Target, a RES domain-containing protein from Actinomycetes: MEFWRVLNWHPDASTPAENGHPLYIWPRQGTGRVDDPDREYTVLYVGDSAEGAAAEAFGRYPVWNSDILAPPPGTPPGTRKALVKYEGDPPILDLDDPEALQEWSLRPSNIVSRDRASTQQWARSMYETGDYAGLSWWSFYEPRWASFGLWDITGLTPVGDPEPLTMTHDAVQDAATLIRRVIS

Starting design, a 63-residue minibinder with three helices: SKYSSKYSKLVPVDLDILRSFAEESVEIGDESGIQEGQQAVDNLLEKNPENEDYKKILEILEQ

Modelled complex:
Amino acid sequence: MEFWRVLNWHPDASTPAENGHPLYIWPRQGTGRVDDPDREYTVLYVGDSAEGAAAEAFGRYPVWNSDILAPPPGTPPGTRKALVKYEGDPPILDLDDPEALQEWSLRPSNIVSRDRASTQQWARSMYETGDYAGLSWWSFYEPRWASFGLWDITGLTPVGDPEPLTMTHDAVQDAATLIRRVIS
Amino acid sequence: SKYSSKYSKLVPVDLDILRSFAEESVEIGDESGIQEGQQAVDNLLEKNPENEDYKKILEILEQ
Repeated sequence: MEFWRVLNWHPDASTPAENGHPLYIWPRQGTGRVDDPDREYTVLYVGDSAEGAAAEAFGRYPVWNSDILAPPPGTPPGTRKALVKYEGDPPILDLDDPEALQEWSLRPSNIVSRDRASTQQWARSMYETGDYAGLSWWSFYEPRWASFGLWDITGLTPVGDPEPLTMTHDAVQDAATLIRRVIS
Repeated sequence: SKYSSKYSKLVPVDLDILRSFAEESVEIGDESGIQEGQQAVDNLLEKNPENEDYKKILEILEQ
């Protein structure tokens, strides 16, 4: 199974513990949709396509210009926004599956709820079964794209080097077209 | 890159833009945006730990 993410990549980050490495997970979690409210596990958010990952990273911007590619202020020199591909076969609970929702007594409206306490609570219950490495649901930007929250990434392998993003990169162009962003 | 050079030091940040970014990210549940904002504010507070505006933006991101 293939996954994609846009990250703030640093070529000198050589281990998963270093910020800018493809397997680095931001440690100050707690407000994300399926983050652990007790901070006992961390979640890596990935998508099922390159353009879906770009939409997730940049979709909040109404106009897409080179400024959206800037890393956060204060980030080490040499950091750049980049697209990374992963391969793996983690056991995923698919919350876009009606049978899974029925088994968990959830409705589609529960999955897309903005109530973080609710989404984090059912995600934690799913984590506690020990049966899954993460969850999948449909993307806010395009329902045919899958979004994933992975709390166990031990089976996930980055494929090749991250690709630095530009405004002309296919993932950026395709995402902008699909979610109707103006590129300037 | 010239942008990397500029960002190796503490670069002035448009506070209104950063606050709007944080508020919008939380409002729409944008996990990528929340993490971007948290990293930016943590970097800014590391260099300016007494800045009250940065602390308030962090509160927005961490509710």

The site consists mostly of target loops. Binder helix 2 supplies most of the starting interface: Gln35, Gln38 and Gln39 lie against target Trp26, Glu31 hydrogen-bonds to the backbone of target Arg33, and Asn43 meets target Pro73 and Gly74. Salt bridges join binder Asp30 to target Arg60, Glu36 to target Lys81, and Asp42 and Glu62 to target Arg28. All structures here are predicted, and the binding outcomes are computed from their interfaces rather than measured.

Round 1 tests S32F/K47E, and the predicted affinity stays about where it was. Binder Ser32 only grazes the target, whereas Phe32 rests against target Val6, Ala57 and Lys81. Binder position 47 makes no lasting contact as either residue. The added contact brings no evident net benefit, and the starting design remains the current lead.

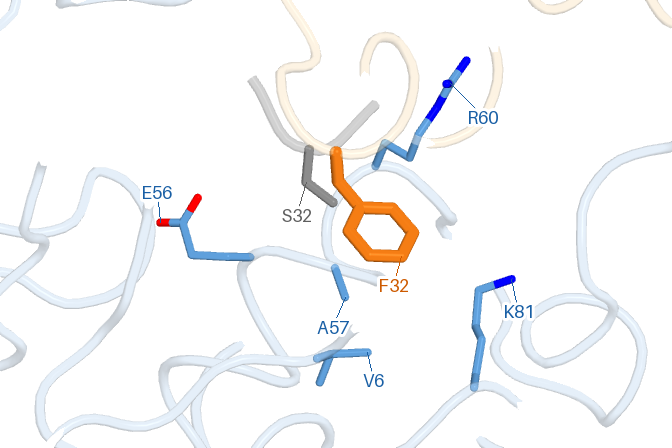
Binder replacement S32F, with the old side chain in gray, the new one in orange, and target Val6, Glu56, Ala57, Arg60 and Lys81 in blue. Each close-up shows one of several predicted models, with close polar atoms joined by dashes; the text follows the consensus of the predictions, so the two can differ.

In round 2, E31R/E36K is a predicted loss for binding. Binder Glu31 sits against target Arg33, and Glu36 pairs with target Lys81 and hydrogen-bonds to Asn8. With both charges reversed, the binder cannot be placed reliably. Repulsion from these basic target residues is a plausible cause, though the replacements are not tested separately.

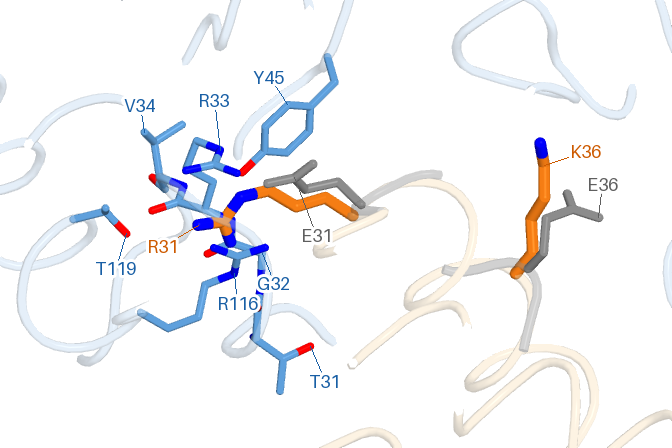
E31R/E36K overlaid on the earlier design's pose, with target residues including Gly32, Arg33, Tyr45 and Arg116.

The computed verdict on V13D/I34T, in round 3, is greatly improved binding. Local contacts do not explain it: binder position 13 has no stable partner before or after, and Thr34, like Ile34, only brushes target Thr31. The binder shifts, however, bringing its Leu10, Asp14 and Ile17 onto target Pro73 while helix 2 gives up some contact with target Trp26. The gain may come from this repositioning. Both replacements are carried forward in the current lead.

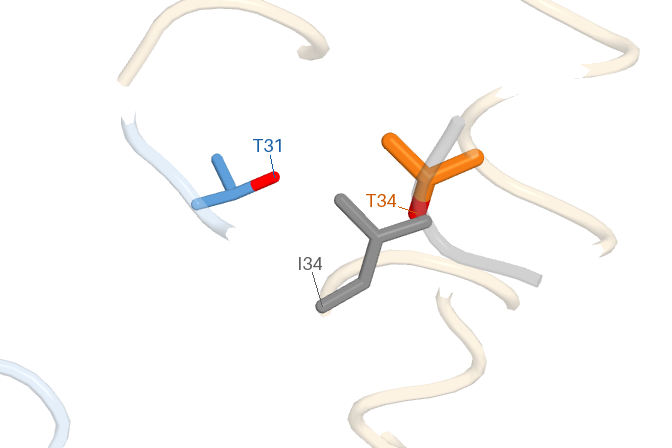
Binder replacement I34T, shown with target Thr31.

Round 4 builds I28E/Q39E from the current lead, and the variant is predicted to be the weaker binder. Binder Ile28 lies against target Arg60, a contact that Glu28 does not keep. Binder Gln39 hydrogen-bonds to target Asn8 and Asn19, whereas Glu39 merely rests against Asn19. A carboxylate cannot donate hydrogen bonds as an amide does, which may account for part of the loss.

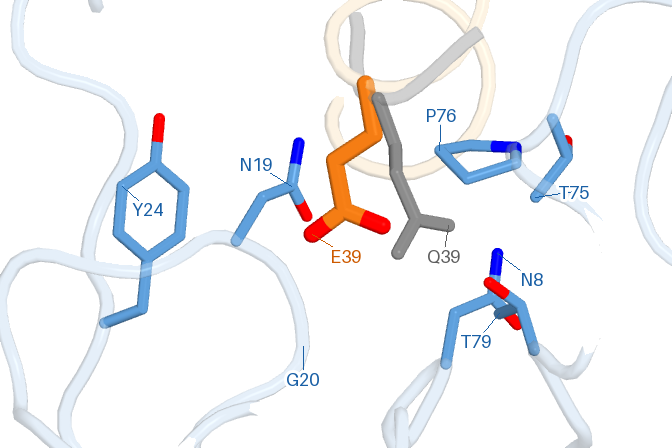
Q39E among target residues including Asn8, Asn19, Tyr24 and Pro76.

In round 5, Q39E/N43G sharply weakens the modelled affinity. Binder Glu39 keeps a hydrogen bond to target Asn19 but none to Asn8. Binder Asn43 bonds to the backbone of target Gly74 and touches Pro76, while Gly43 holds neither. The binder also moves, taking helix 1 away from target Pro72 and Pro73. Since Q39E appears in this loss and the previous one, the amide at position 39 probably matters.

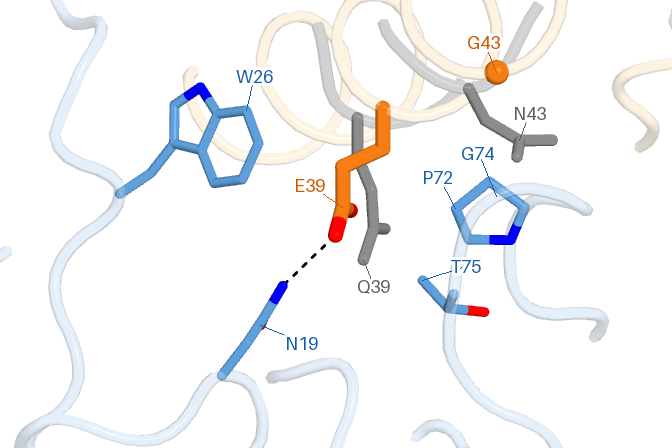
Q39E/N43G, with the old binder overlaid on the new pose beside target Asn19, Trp26, Pro72, Gly74 and Thr75.

With D30P/E31K, in round 6, predicted affinity falls steeply. In the current lead, binder Asp30 and Glu31 form salt bridges with target Arg60 and Arg116, respectively. The variant has no dependable binding arrangement. It removes both acids and introduces a positive charge near these arginines, and proline may also distort the loop leading into helix 2.

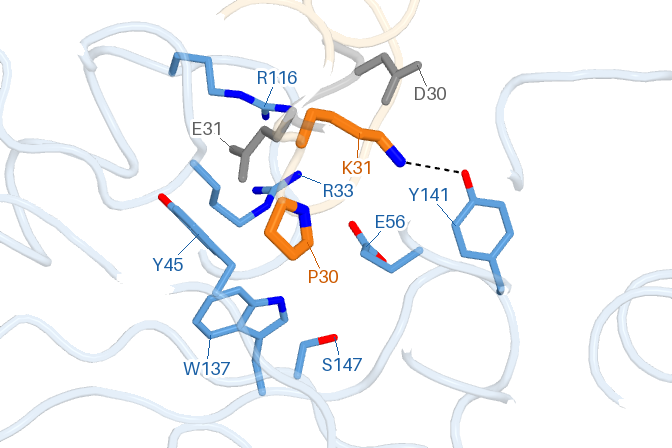
D30P/E31K with target residues including Arg33, Tyr45, Glu56 and Arg116.

In round 7, F21A/A40S is a large loss for predicted binding. Binder Phe21 covers target Pro72 and binder Ala40 sits against target Gly74, so both hold the same loop. The variant's position on the target is uncertain. Losing the aromatic ring against proline, adding a hydroxyl at a close contact, or both could be responsible.

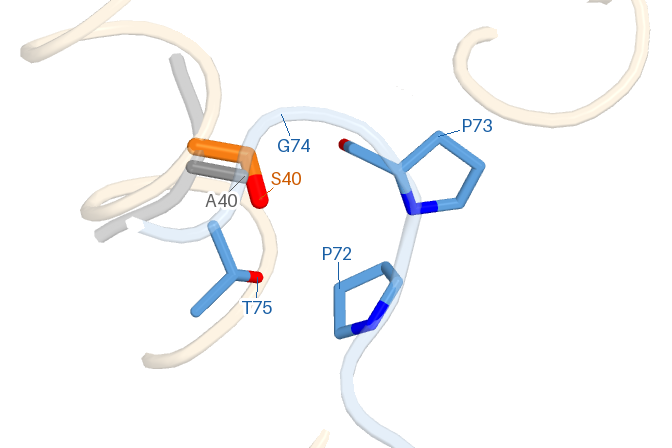
A40S overlaid on the earlier design's pose, with target Pro72, Pro73, Gly74 and Thr75.

For A40L/L58A, in round 8, the computed verdict is much worse binding. Leucine adds bulk where binder Ala40 meets target Gly74, while alanine removes most of the binder Leu58 side chain that lies against target Trp26 and Arg28. No reliable complex emerges, so crowding at one position and a gap at the other remain inferences.

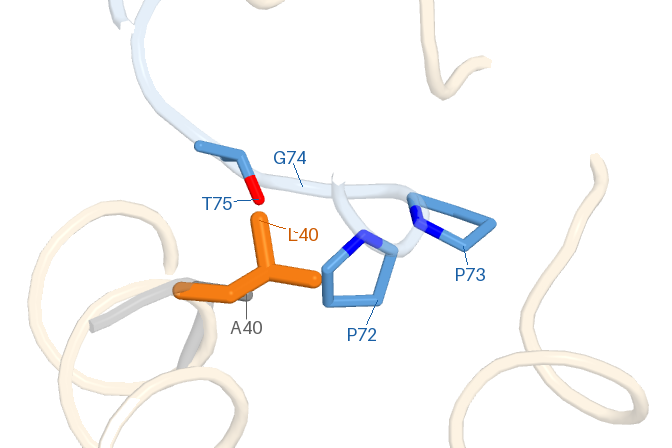
A40L superimposed on the earlier design's pose, beside the target segment from Pro72 to Thr75.

Round 9 derives L10Y/D30E from the current lead, and this variant is expected to bind far more weakly. The replacements affect the contact of binder Leu10 with target Pro73 and the salt bridge from binder Asp30 to target Arg60, and the new contacts cannot be assigned. Charge is conserved, which suggests that side-chain size or reach matters at one or both loop positions.

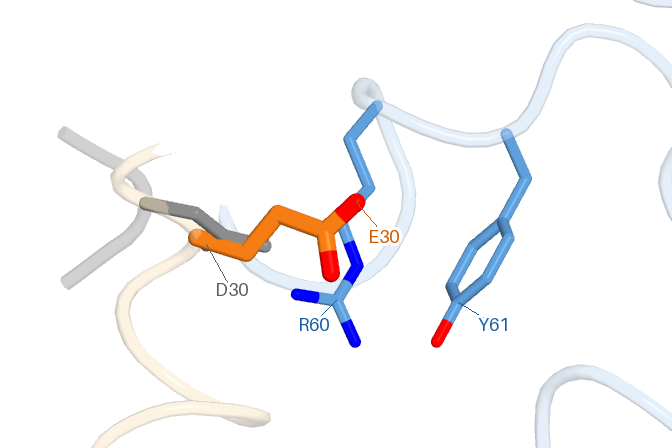
D30E overlaid on the earlier design's pose, with target Arg60 and Tyr61.

In round 10, D42L/N43H weakens the predicted affinity. Binder Leu42 contacts target Trp26 and Arg28 but cannot make the hydrogen bond that Asp42 forms with Trp26. Binder His43 lies against target Pro73 and Gly74 without the backbone hydrogen bond of Asn43. The binder shifts as in round 5, regaining glutamine contacts with target Trp26 while helix 1 leaves Pro72 and Pro73, apparently a poor exchange.

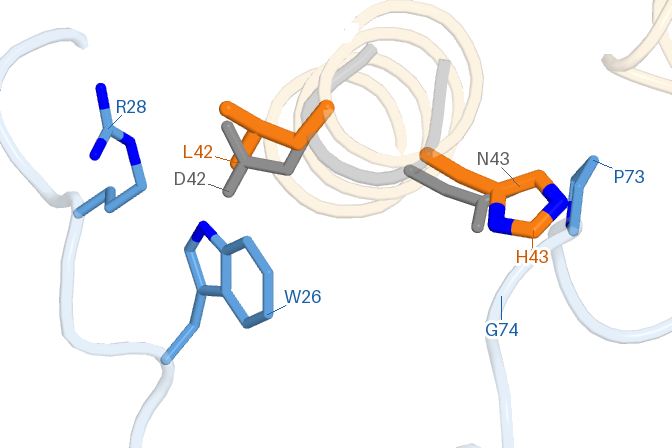
D42L/N43H, with the old binder overlaid on the new pose beside target Trp26, Arg28, Pro73 and Gly74.

With E31N/Q35W, in round 11, modelled affinity drops sharply. Asparagine removes the charge that pairs binder Glu31 with target Arg116. Tryptophan introduces a large ring where binder Gln35 only skims target Arg5 and Tyr45. The variant cannot be positioned with confidence, and either the lost salt bridge or the added bulk could explain this.

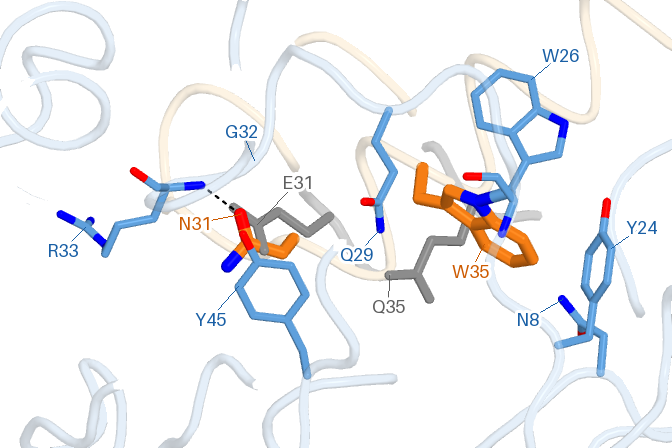
E31N/Q35W with target residues including Tyr24, Trp26, Arg33 and Tyr45.

In round 12, I17G/Q38E is a heavy predicted loss for binding. Binder Ile17 rests on target Pro73 and binder Gln38 on target Trp26, but the variant settles into no trustworthy arrangement. Glycine removes a hydrophobic side chain and may loosen helix 1, while glutamate introduces a charge beside the indole ring.

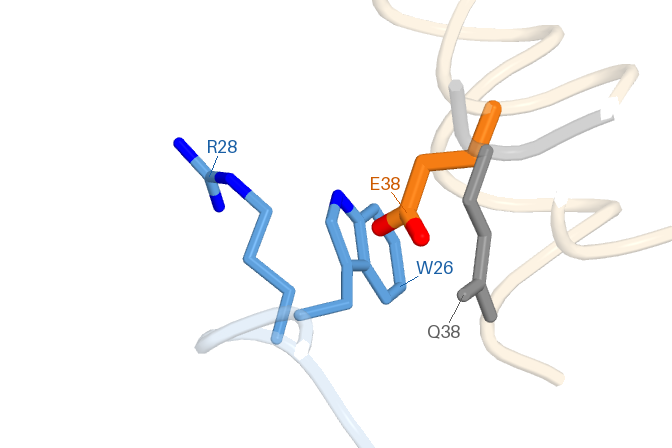
Q38E superimposed on the earlier design's pose, with target Trp26 and Arg28.

The computed verdict on Q38G/N43D, in round 13, is much stronger binding. The side-chain contact of binder Gln38 with target Trp26 gives way to a hydrogen bond from the Gly38 backbone, perhaps because the ring can approach the helix more closely. Binder Asp43 stays against target Pro76 but loses the bond Asn43 makes to Gly74. Elsewhere, binder Tyr3 gains contact with target Ala13 and Asn19, and binder Val26 with target Thr31. Neither replacement can be credited alone, and both join the current lead.

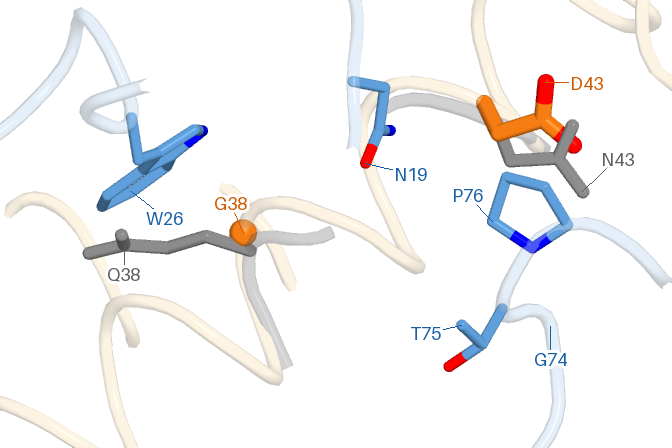
Q38G/N43D with target Asn19, Trp26, Gly74, Thr75 and Pro76.

Round 14 builds Q35N/D42F on this new lead, giving a much weaker predicted binder. The shorter Asn35 loses the hydrogen bond from binder Gln35 to the backbone of target Trp26. Binder Phe42 spreads over target Trp26, Pro27 and Arg28, but gives up Asp42's hydrogen bond to the tryptophan and salt bridge to the arginine. Binder Tyr3 also loses contacts. Added nonpolar surface seems a poor substitute for these polar interactions.

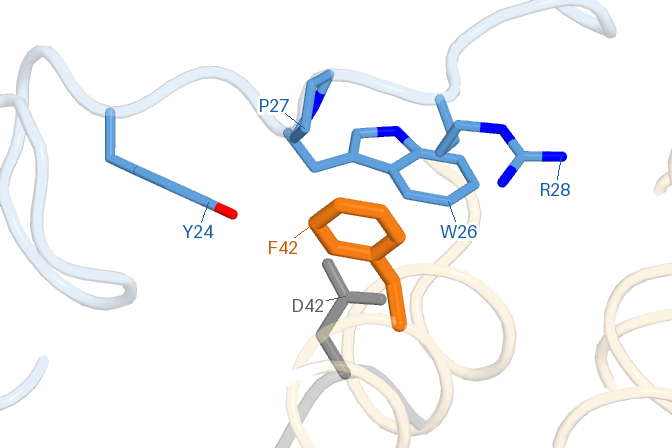
D42F beside target Tyr24, Trp26, Pro27 and Arg28.

In round 15, E31M/A40Y greatly reduces the expected affinity. A methionine side chain can reproduce neither binder Glu31's salt bridge to target Arg116 nor its hydrogen bond to the Arg33 backbone. Tyrosine is probably too large where binder Ala40 fits against target Gly74 and Thr75. The variant's own contacts are too uncertain to distinguish these explanations.

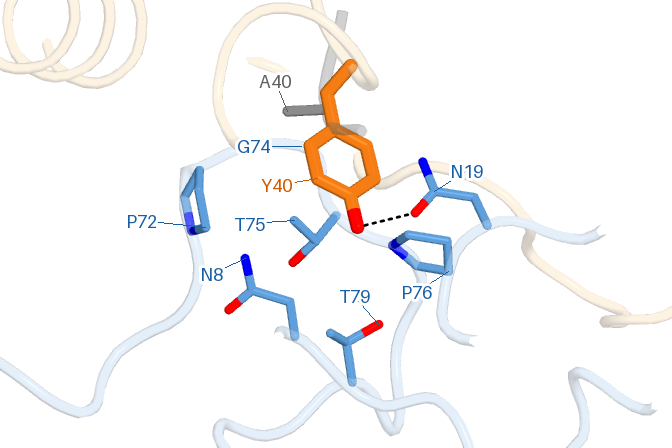
A40Y among target residues including Asn8, Asn19, Gly74 and Thr75.

With Y3F/G38Q, in round 16, predicted affinity falls a long way. Binder Tyr3 nestles among target His10, Asp12, Ala13, Asn19 and Pro76 and hydrogen-bonds to the Asn19 backbone. Phenylalanine lacks the hydroxyl that presumably makes this bond, while glutamine restores bulk where binder Gly38 meets target Trp26. No well-defined complex results, and either replacement could contribute.

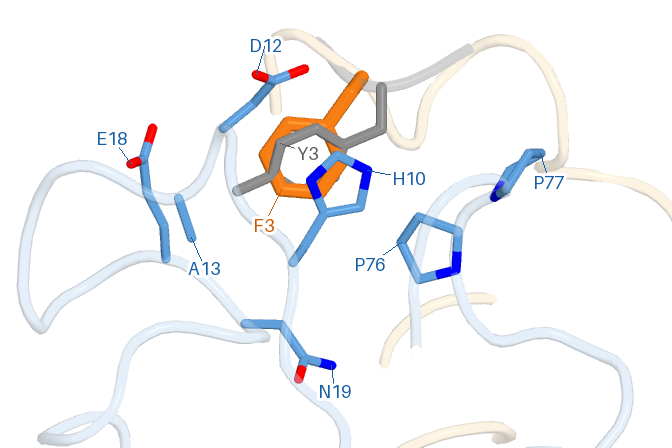
Y3F with target residues including His10, Asp12, Ala13, Asn19 and Pro76.

In round 17, Q35L/L58Q is a loss for modelled binding. Binder Leu35 touches target Tyr24 and Trp26 but lacks Gln35's hydrogen bond to the Trp26 backbone. Binder Gln58 keeps Leu58's contact with target Arg28 but not with Trp26, and the salt bridge from binder Asp42 to Arg28 disappears. The placement of polar and nonpolar groups around the tryptophan appears to matter.

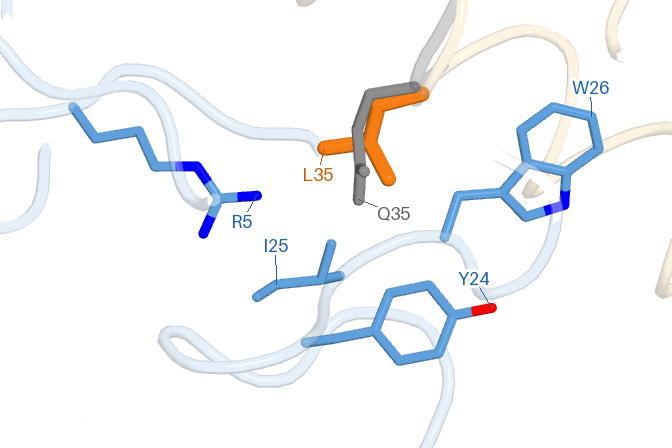
Q35L beside target Arg5, Tyr24, Ile25 and Trp26.

Round 18 makes Y3V/Q39H from the current lead, and the variant is predicted to bind more weakly. Binder Val3 keeps none of the tyrosine's contacts, and neighbouring Lys2 loses its hydrogen bond to the backbone of target Asp12. Binder His39 still bonds to target Asn19 and now touches Pro76, but loses Gln39's links to Asn8 and Tyr24. Removing the ring at position 3 accompanies a smaller loss than in round 16, which cautions against blaming that result on the hydroxyl alone.

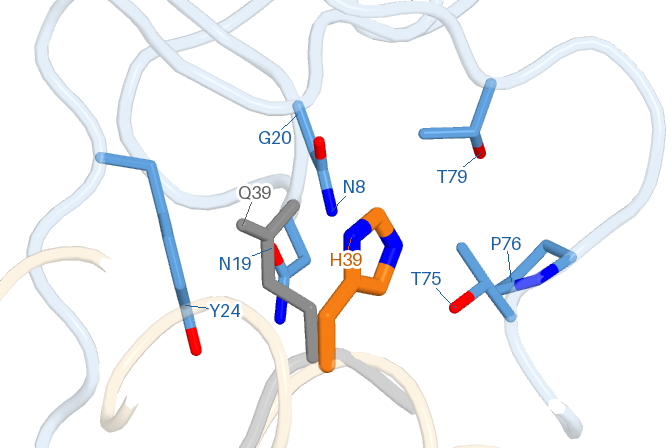
Q39H among target residues including Asn8, Asn19, Tyr24 and Pro76.

The best design overall comes from round 13. It carries V13D/I34T/Q38G/N43D, has a confidently modelled interface, and is predicted to bind far better than the starting design.

Final sequence: SKYSSKYSKLVPDDLDILRSFAEESVEIGDESGTQEGGQAVDDLLEKNPENEDYKKILEILEQ

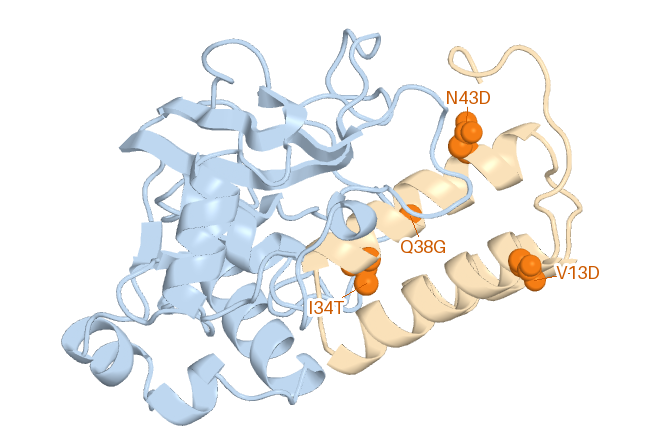
The whole final complex, with the target in pale blue, the binder in pale orange, and the side chains that differ from the start as orange spheres.

The predictions favor a binder that surrounds target Trp26 while also holding the loop from Pro72 to Pro76. Because replacements come in pairs, preferences at single positions are inferences. Around the tryptophan, the favored binder residues are Gln35 and Asp42 for hydrogen bonding, glycine at 38 for a close backbone approach, and leucines at 58 and 61 for nonpolar contact. Against the loop, they are hydrophobic Leu10, Ile17 and Phe21, a small alanine at 40, and Asp43, which enters together with Gly38. An amide at binder position 39 and a tyrosine at 3 extend the interface around target Asn19. Binder Asp13 and Thr34 belong to the favored combination despite making little or no contact.

The target's basic residues favor acidic partners: binder Glu24 and Asp30 for target Arg60, Glu31 for Arg116, Glu36 for Lys81, and Asp42 and Glu62 for Arg28. The predictions argue against neutralizing or reversing the charge at binder position 31, enlarging position 40, trimming the hydrophobic side chains at 17, 21 and 58, replacing the amide at 39, or trading the hydrogen bonds at 35 and 42 for nonpolar bulk.